The starting design is a 69-residue minibinder that lays two helices against its target, a DUF4411 family protein from the Terrabacteria group.

Target sequence: MSKKYVIDACALINASKNYNMTKKAFSHIWQAFNELVENGQLISSSEIFEELKDDDIVKWAKEHKDAFLPLSKEVQLKTTEILQQFPQIIKIQTKGSSNGDPFLIATAILEDGIIVTDEGNKNNGIPMVCESLGVEYMKLNDMLDEVLE

Starting binder: MSEEDEEEERELRREERREIREVARAAKENKGSPKFKEAFQRFVEVLGRLQEARERQERREEERRRRRQ

Modelled complex:
């Protein structure tokens, strides 16, 4: 079975900012994203889809909406387990709260996938939970090193 | 986006924030309890309503673009 990458919002946003998809110089990177999605090797959560706001990445995500998996009953149950163990992953802010992270981690566990995130390895996010649960994760450019030829 | 669409999203976003706060509180105080499960279910329901509202909004935007063509 080939690897399955489960990508968060920050990594997608960073990809669109760093590798402008309208530029010919970066077309091979976006072709790689498209191929991974088409092969079922790049997925995410519908809650991550809802966090995307920039026009270019939103357009790309709409064209690949099936890669953003719904909150199935199984995902919801796994998410409750994560929230009970790591309530600190809920970042309660007056604006811009991200609610997608626990759903993304739940999705990765159920899909036996590798989380792709550019979050720092500090005490309140995806890397912290992954370290505690034994969920594999990597940075965006590490994924690109694996998939670009 | 219409004023109606913007007000709908603001109201649902306020609801979302309220419900996620209750999930966080219940997770810390009532691990595995009916209160936690109820709070989580309400939160998921609000997320579903936000998604539906955004889909309606996108359909209205697409219709407006077509009329301008």
């Amino acid at each position: 079975m080939s690897k399955k990458y489960v990508i968060d919002a920050c990594a997608l946003i960073n990809a669109s900012k760093n590798y402008n998809m309208t530029k010919k110089a970066f077309s091979h990177i976006w072709q790689a994203f498209n191929e991974l999605v088409e092969n079922g090797q790049l997925i995410s959560s519908s809650e991550i889809f809802e966090e995307l706001k920039d026009d270019d990445i939103v357009k790309w995500a709409k064209e690949h909406k099936d890669a953003f998996l719904p909150l199935s009953k199984e995902v919801q149950l796994k998410t409750t387990e994560i929230l009970q163990q790591f309530p600190q992953i809920i970042k309660i802010q007056t604006k811009g709260s991200s609610n997608g992270d626990p759903f993304l981690i739940a999705t990765a566990i159920l899909e036996d996938g590798i989380i792709v995130t550019d979050e720092g390895n500090k005490n309140n996010g995806i890397p912290m939970v992954c370290e505690s649960l034994g969920v594999e994760y990597m940075k965006l450019n590490d994924m690109l090193d694996e998939v670009l030829e | 986006m219409s004023e109606e669409d913007e007000e709908e999203e603001r109201e649902l976003r306020r609801e979302e924030r309220r419900e996620i706060r209750e999930v966080a509180r219940a997770a810390k105080e009532n691990k595995g309890s009916p209160k936690f499960k109820e709070a989580f279910q309400r939160f998921v329901e609000v997320l579903g309503r936000l998604q539906e509202a955004r889909e309606r909004q996108e359909r209205r935007e697409e219709e407006r673009r077509r009329r301008r063509q």

The binder's second helix supplies most of the interface. Its Phe36, Phe40, Phe43, Val44 and Leu47 cover a surface around target Thr80, Leu83 and Phe103, while its Arg54, Glu55 and Glu58 form salt bridges with target Glu50, Lys65 and Lys62, respectively. The first helix rests on target Pro87, Ile90 and Ile92. Every structure here is computed, and every verdict on binding is a prediction drawn from the modelled interface rather than a measurement.

What does G32Q do in the loop between the binder's helices? The predicted effect is neutral, and the parent sequence, meaning the best design so far, stays unchanged. Glycine and glutamine both merely graze target Gln84, so the added side chain seems to find little to do.

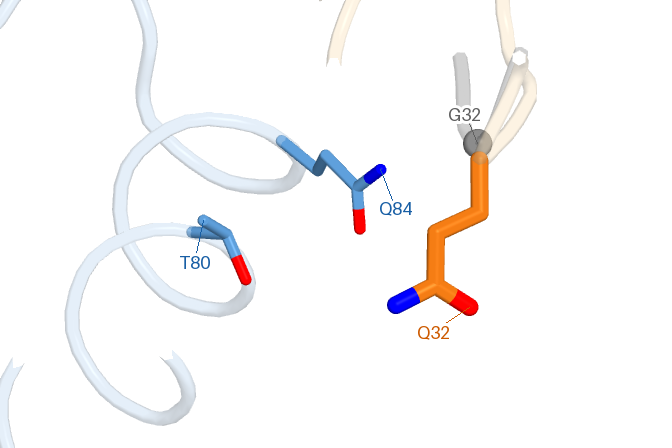
G32Q beside target Thr80 and Gln84, with the old side chain in gray, the new one in orange and target residues in blue. Each close-up shows one of several predicted models, with close polar atoms joined by dashes; a bond that most other predictions lack is treated as absent in the text.

How does A27Y fare in the first helix? Its predicted effect is negative. Binder Ala27 lightly touches target Leu83, Gln84 and Pro87, whereas the tyrosine variant cannot be placed reliably on the target. The gap may be too narrow for an aromatic ring.

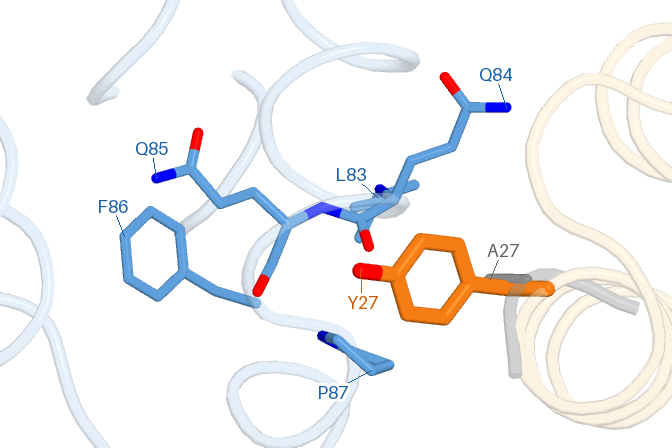
A27Y laid onto the earlier pose, near target Leu83, Gln84 and Pro87.

What happens with V23W, one turn earlier? The predicted effect is strongly negative. Binder Val23 only brushes target Leu83 and Ile90, and tryptophan leaves the binding arrangement uncertain. A light contact apparently need not mean there is room for a much larger side chain.

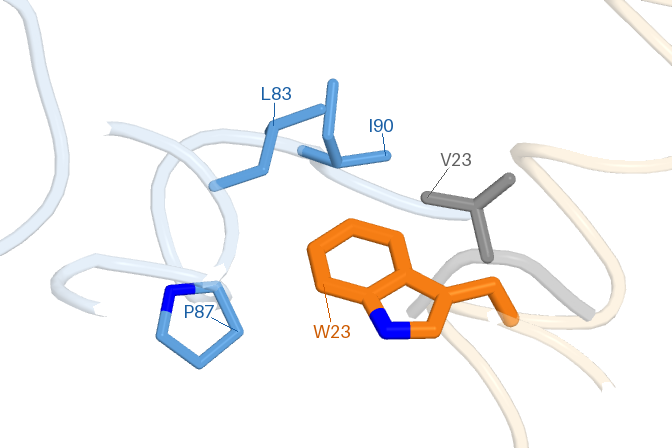
V23W with target Leu83, Pro87 and Ile90.

What comes of E58F, toward the end of the second helix? This round has a strongly positive predicted effect, and the edit enters the parent sequence. The salt bridge to target Lys62 gives way to a ring lying against target Phe49, Val58 and Lys62, while binder Arg54 gains a hydrogen bond to the backbone of target Leu52. Covering this nonpolar patch, which can include the carbon chain of lysine, is probably worth more than an exposed charge pair.

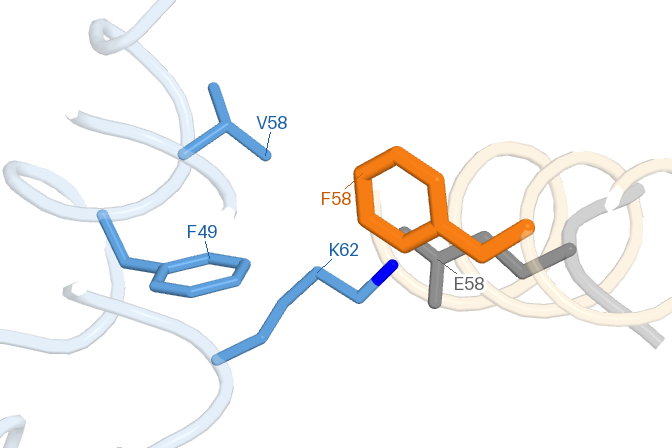
E58F with target Phe49, Val58 and Lys62.

How does the second helix take Q51H? Here the predicted effect is strongly negative. Binder Gln51 rests against target Glu50; histidine keeps that contact and adds a hydrogen bond to target Glu47. The contacts do not explain the loss, and an extra hydrogen bond is no guarantee of improvement.

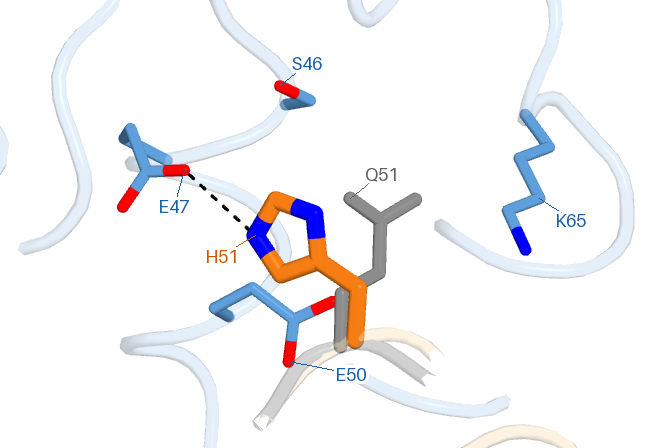
Q51H with target Ser46, Glu47, Glu50 and Lys65.

What about F43T, earlier in the same helix? The edit has a large negative predicted effect. Binder Phe43 lies against target Asn99 and Phe103, and with threonine no dependable pose emerges. A short, polar side chain probably cannot replace the broad contact between aromatic rings.

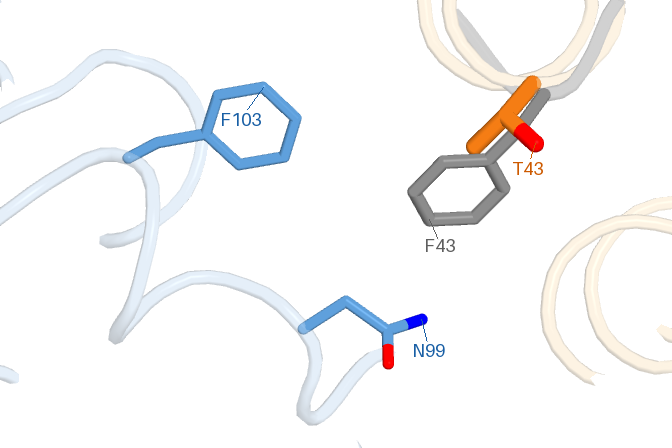
F43T laid onto the earlier pose, near target Asn99 and Phe103.

What does E15L change in the first helix? The predicted effect is negative. Neither side chain touches the target consistently, although binder Arg54 loses its hydrogen bond to the backbone of target Leu52. The cause may be indirect, since a charged surface residue can help stabilize its own helix.

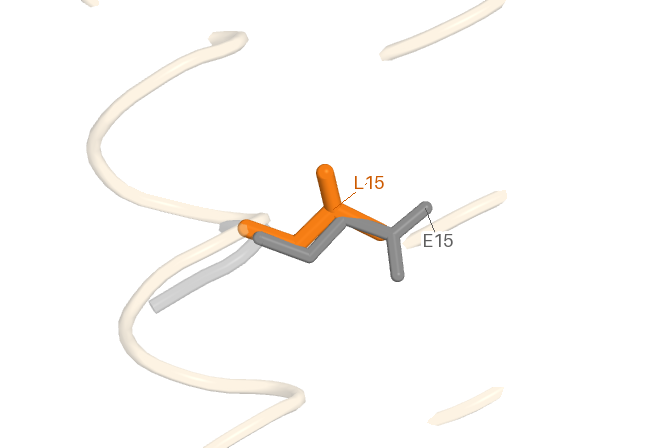
E15L, with no target residue close enough to be drawn.

How does F58Q compare with the parent sequence? Its predicted effect is strongly negative. The binder's ring covers target Phe49, Val58 and Lys62, whereas the glutamine variant has no trustworthy placement. Both glutamate and glutamine trail phenylalanine here, which suggests that nonpolar packing matters and that removing the charge is not enough.

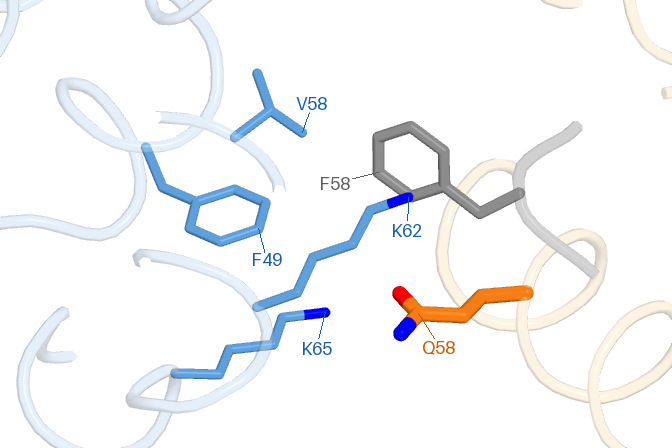
F58Q with target Phe49, Val58, Lys62 and Lys65.

What follows from I20L, an exchange of isomers in the first helix? The predicted effect is positive, so Leu20 joins Phe58 in the parent sequence. Both isomers contact target Ile90 and Ile92, and a salt bridge appears between binder Glu9 and target Lys53. Leucine branches farther from the backbone and favors helices, either of which may help this helix settle.

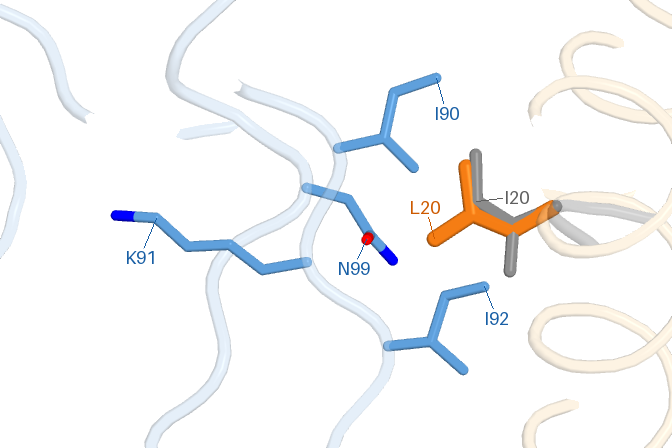
I20L with target Ile90, Lys91, Ile92 and Asn99.

What does F40W do near the start of the second helix? A strongly negative effect is predicted. Tryptophan meets the same target residues as phenylalanine (Gln76, Thr79, Thr80, Leu83 and Phe103), but the binder shifts. Its Leu20 leaves target Ile92, its Glu9 loses the bridge to target Lys53, and its Glu9 and Glu16 approach the like charges of target Glu50 and Glu47. The larger ring seems to force a poorer fit, despite a new bridge from binder Arg13 to target Glu50.

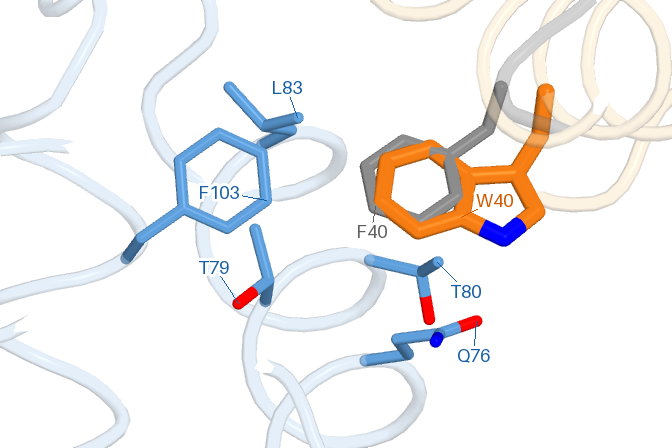
F40W with target Gln76, Thr79, Thr80, Leu83 and Phe103.

How does R13M play out in the first helix? The predicted effect is negative. Binder Arg13 sits near the like charge of target Lys53, and methionine removes that pairing without making a lasting contact of its own. Binder Glu9 also loses its bridge to that lysine, and binder Arg54 loses hydrogen bonds to the backbone of target Phe49 and Glu50. These losses may outweigh any relief from repulsion.

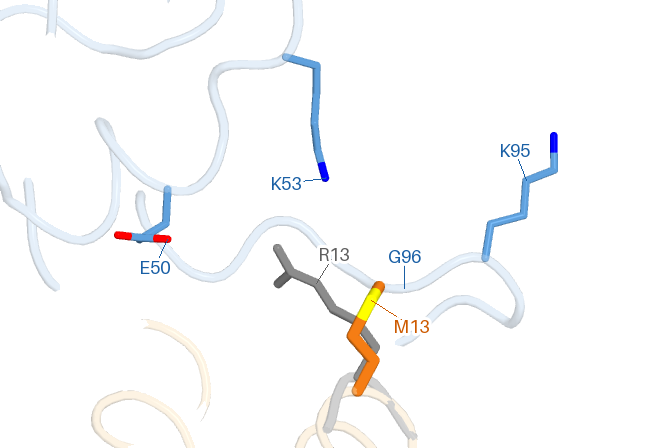
R13M with target Glu50, Lys53, Lys95 and Gly96.

What do A24V, V44M and Q51N do together, across both helices? Their combined predicted effect is negative. Binder Val24 adds target Ile92 to the Ile90 contact that alanine makes, and binder Met44 retains target Gln76 and Phe103. The shorter Asn51 gives up target Glu50 and only skims target Glu47 and Leu71. Elsewhere, binder Glu61 gains a bridge to target Lys62, while binder Leu20 loses target Ile92. No single edit can be blamed from this round.

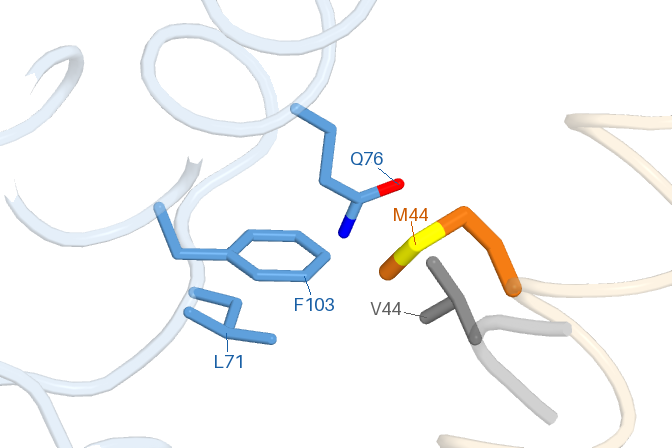
V44M with target Leu71, Gln76 and Phe103.

What happens when the second helix receives F40V? The predicted effect is positive, and the edit is carried forward. Valine keeps target Thr80 and Leu83, releases target Gln76, Thr79 and Phe103, and picks up target Gln84. The binder shifts, bringing its Val23, Ala24 and Lys31 against target Ile90, Ile92 and Pro87, respectively, though its Glu9 loses the bridge to target Lys53. Taken with the tryptophan result, this suggests that a compact side chain lets the whole binder seat better.

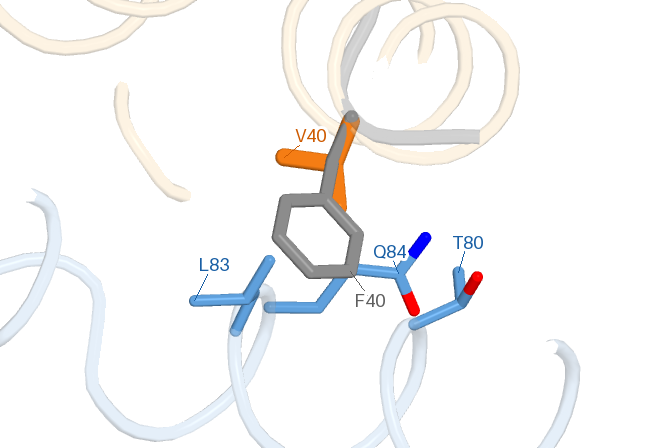
F40V, with the old binder laid onto the new pose, near target Thr80, Leu83 and Gln84.

And V40L, at the same position? This time the predicted effect is negative. Leucine holds target Leu83 and Gln84 but loses target Thr80. Binder Val23 and Phe36 come off target Ile90, and binder Lys37 loses its backbone hydrogen bond to target Gln84. Even one added carbon and different branching seem to disturb the fit.

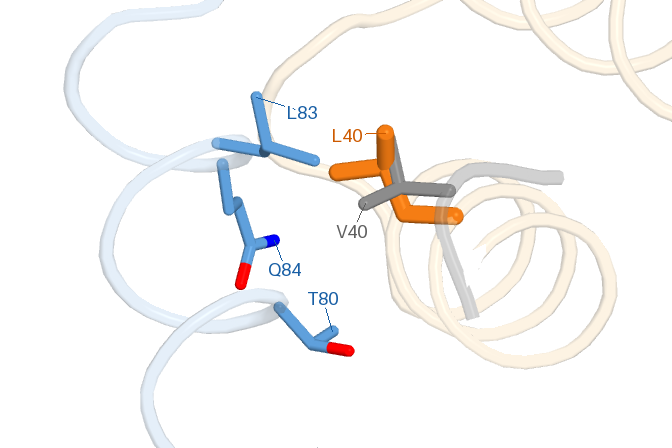
V40L with target Thr80, Leu83 and Gln84.

How does Q51M fare, midway along the second helix? Its predicted effect is negative. In the current pose, binder Gln51 contacts target Ser46, Pro70 and Leu71 and forms a hydrogen bond to that leucine's backbone. Methionine touches target Glu47, Glu50 and Leu71 but cannot donate such a bond. Given the histidine result too, glutamine's particular combination of reach, flexibility and polarity may be what suits this site.

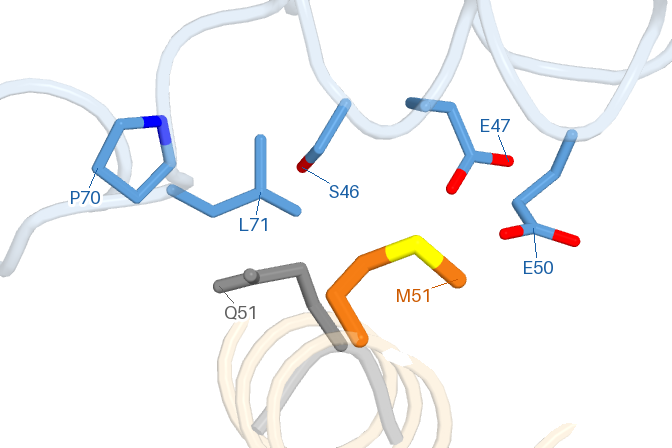
Q51M with target Ser46, Glu47, Glu50, Pro70 and Leu71.

What results from V23A and A24D in the first helix, with L47A in the second? Together they have a positive predicted effect, and all three enter the parent sequence. Though smaller, binder Ala23 and Ala47 still touch target Ile90 and Phe103, respectively. Position 24 trades target Ile92 for Ile90 and Thr94, and binder Leu20 moves from target Ile92 to Ile90, Gln93 and Thr94. Less bulk may allow a snugger fit, even with binder Glu16 now near the like charge of target Glu47, but the edits' contributions cannot be separated.

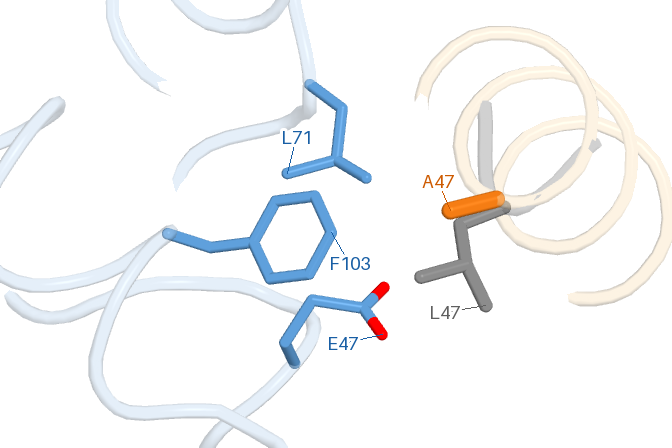
L47A with target Glu47, Leu71 and Phe103.

This last design is the best overall, with a strongly positive predicted effect relative to the start. It carries I20L, V23A, A24D, F40V, L47A and E58F.

Final binder: MSEEDEEEERELRREERRELREADRAAKENKGSPKFKEAVQRFVEVAGRLQEARERQFRREEERRRRRQ

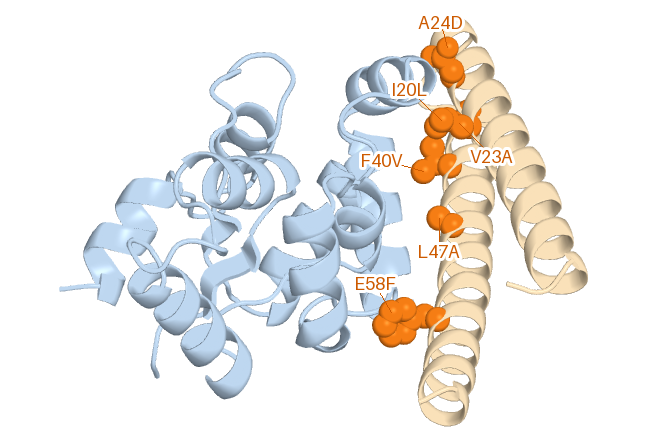
The final complex, with the target in pale blue, the binder in pale orange and side chains that differ from the start as orange spheres.

For this target, the predictions favor aromatic rings at binder position 43, against target Leu83 and Phe103, and at 58, which ends up against target Lys62 and Lys65. They favor a compact valine at 40, beside target Thr80, Leu83 and Gln84, leucine at 20 against target Ile90, and glutamine at 51, within reach of the target Leu71 backbone. Binder Ala23, Asp24 and Ala47 are supported only as a set. In the final model, binder Phe36 adds packing, and binder Arg54, Glu55 and Arg59 pair with target Glu50, Lys65 and Asp66, though no round edits those positions.

The predictions disfavor bulky rings at binder positions 23, 27 and 40, polar replacements for the rings at 43 and 58, and nonpolar replacements for the charges at 13 and 15. Overall, they favor side chains sized to let both helices settle on the target together.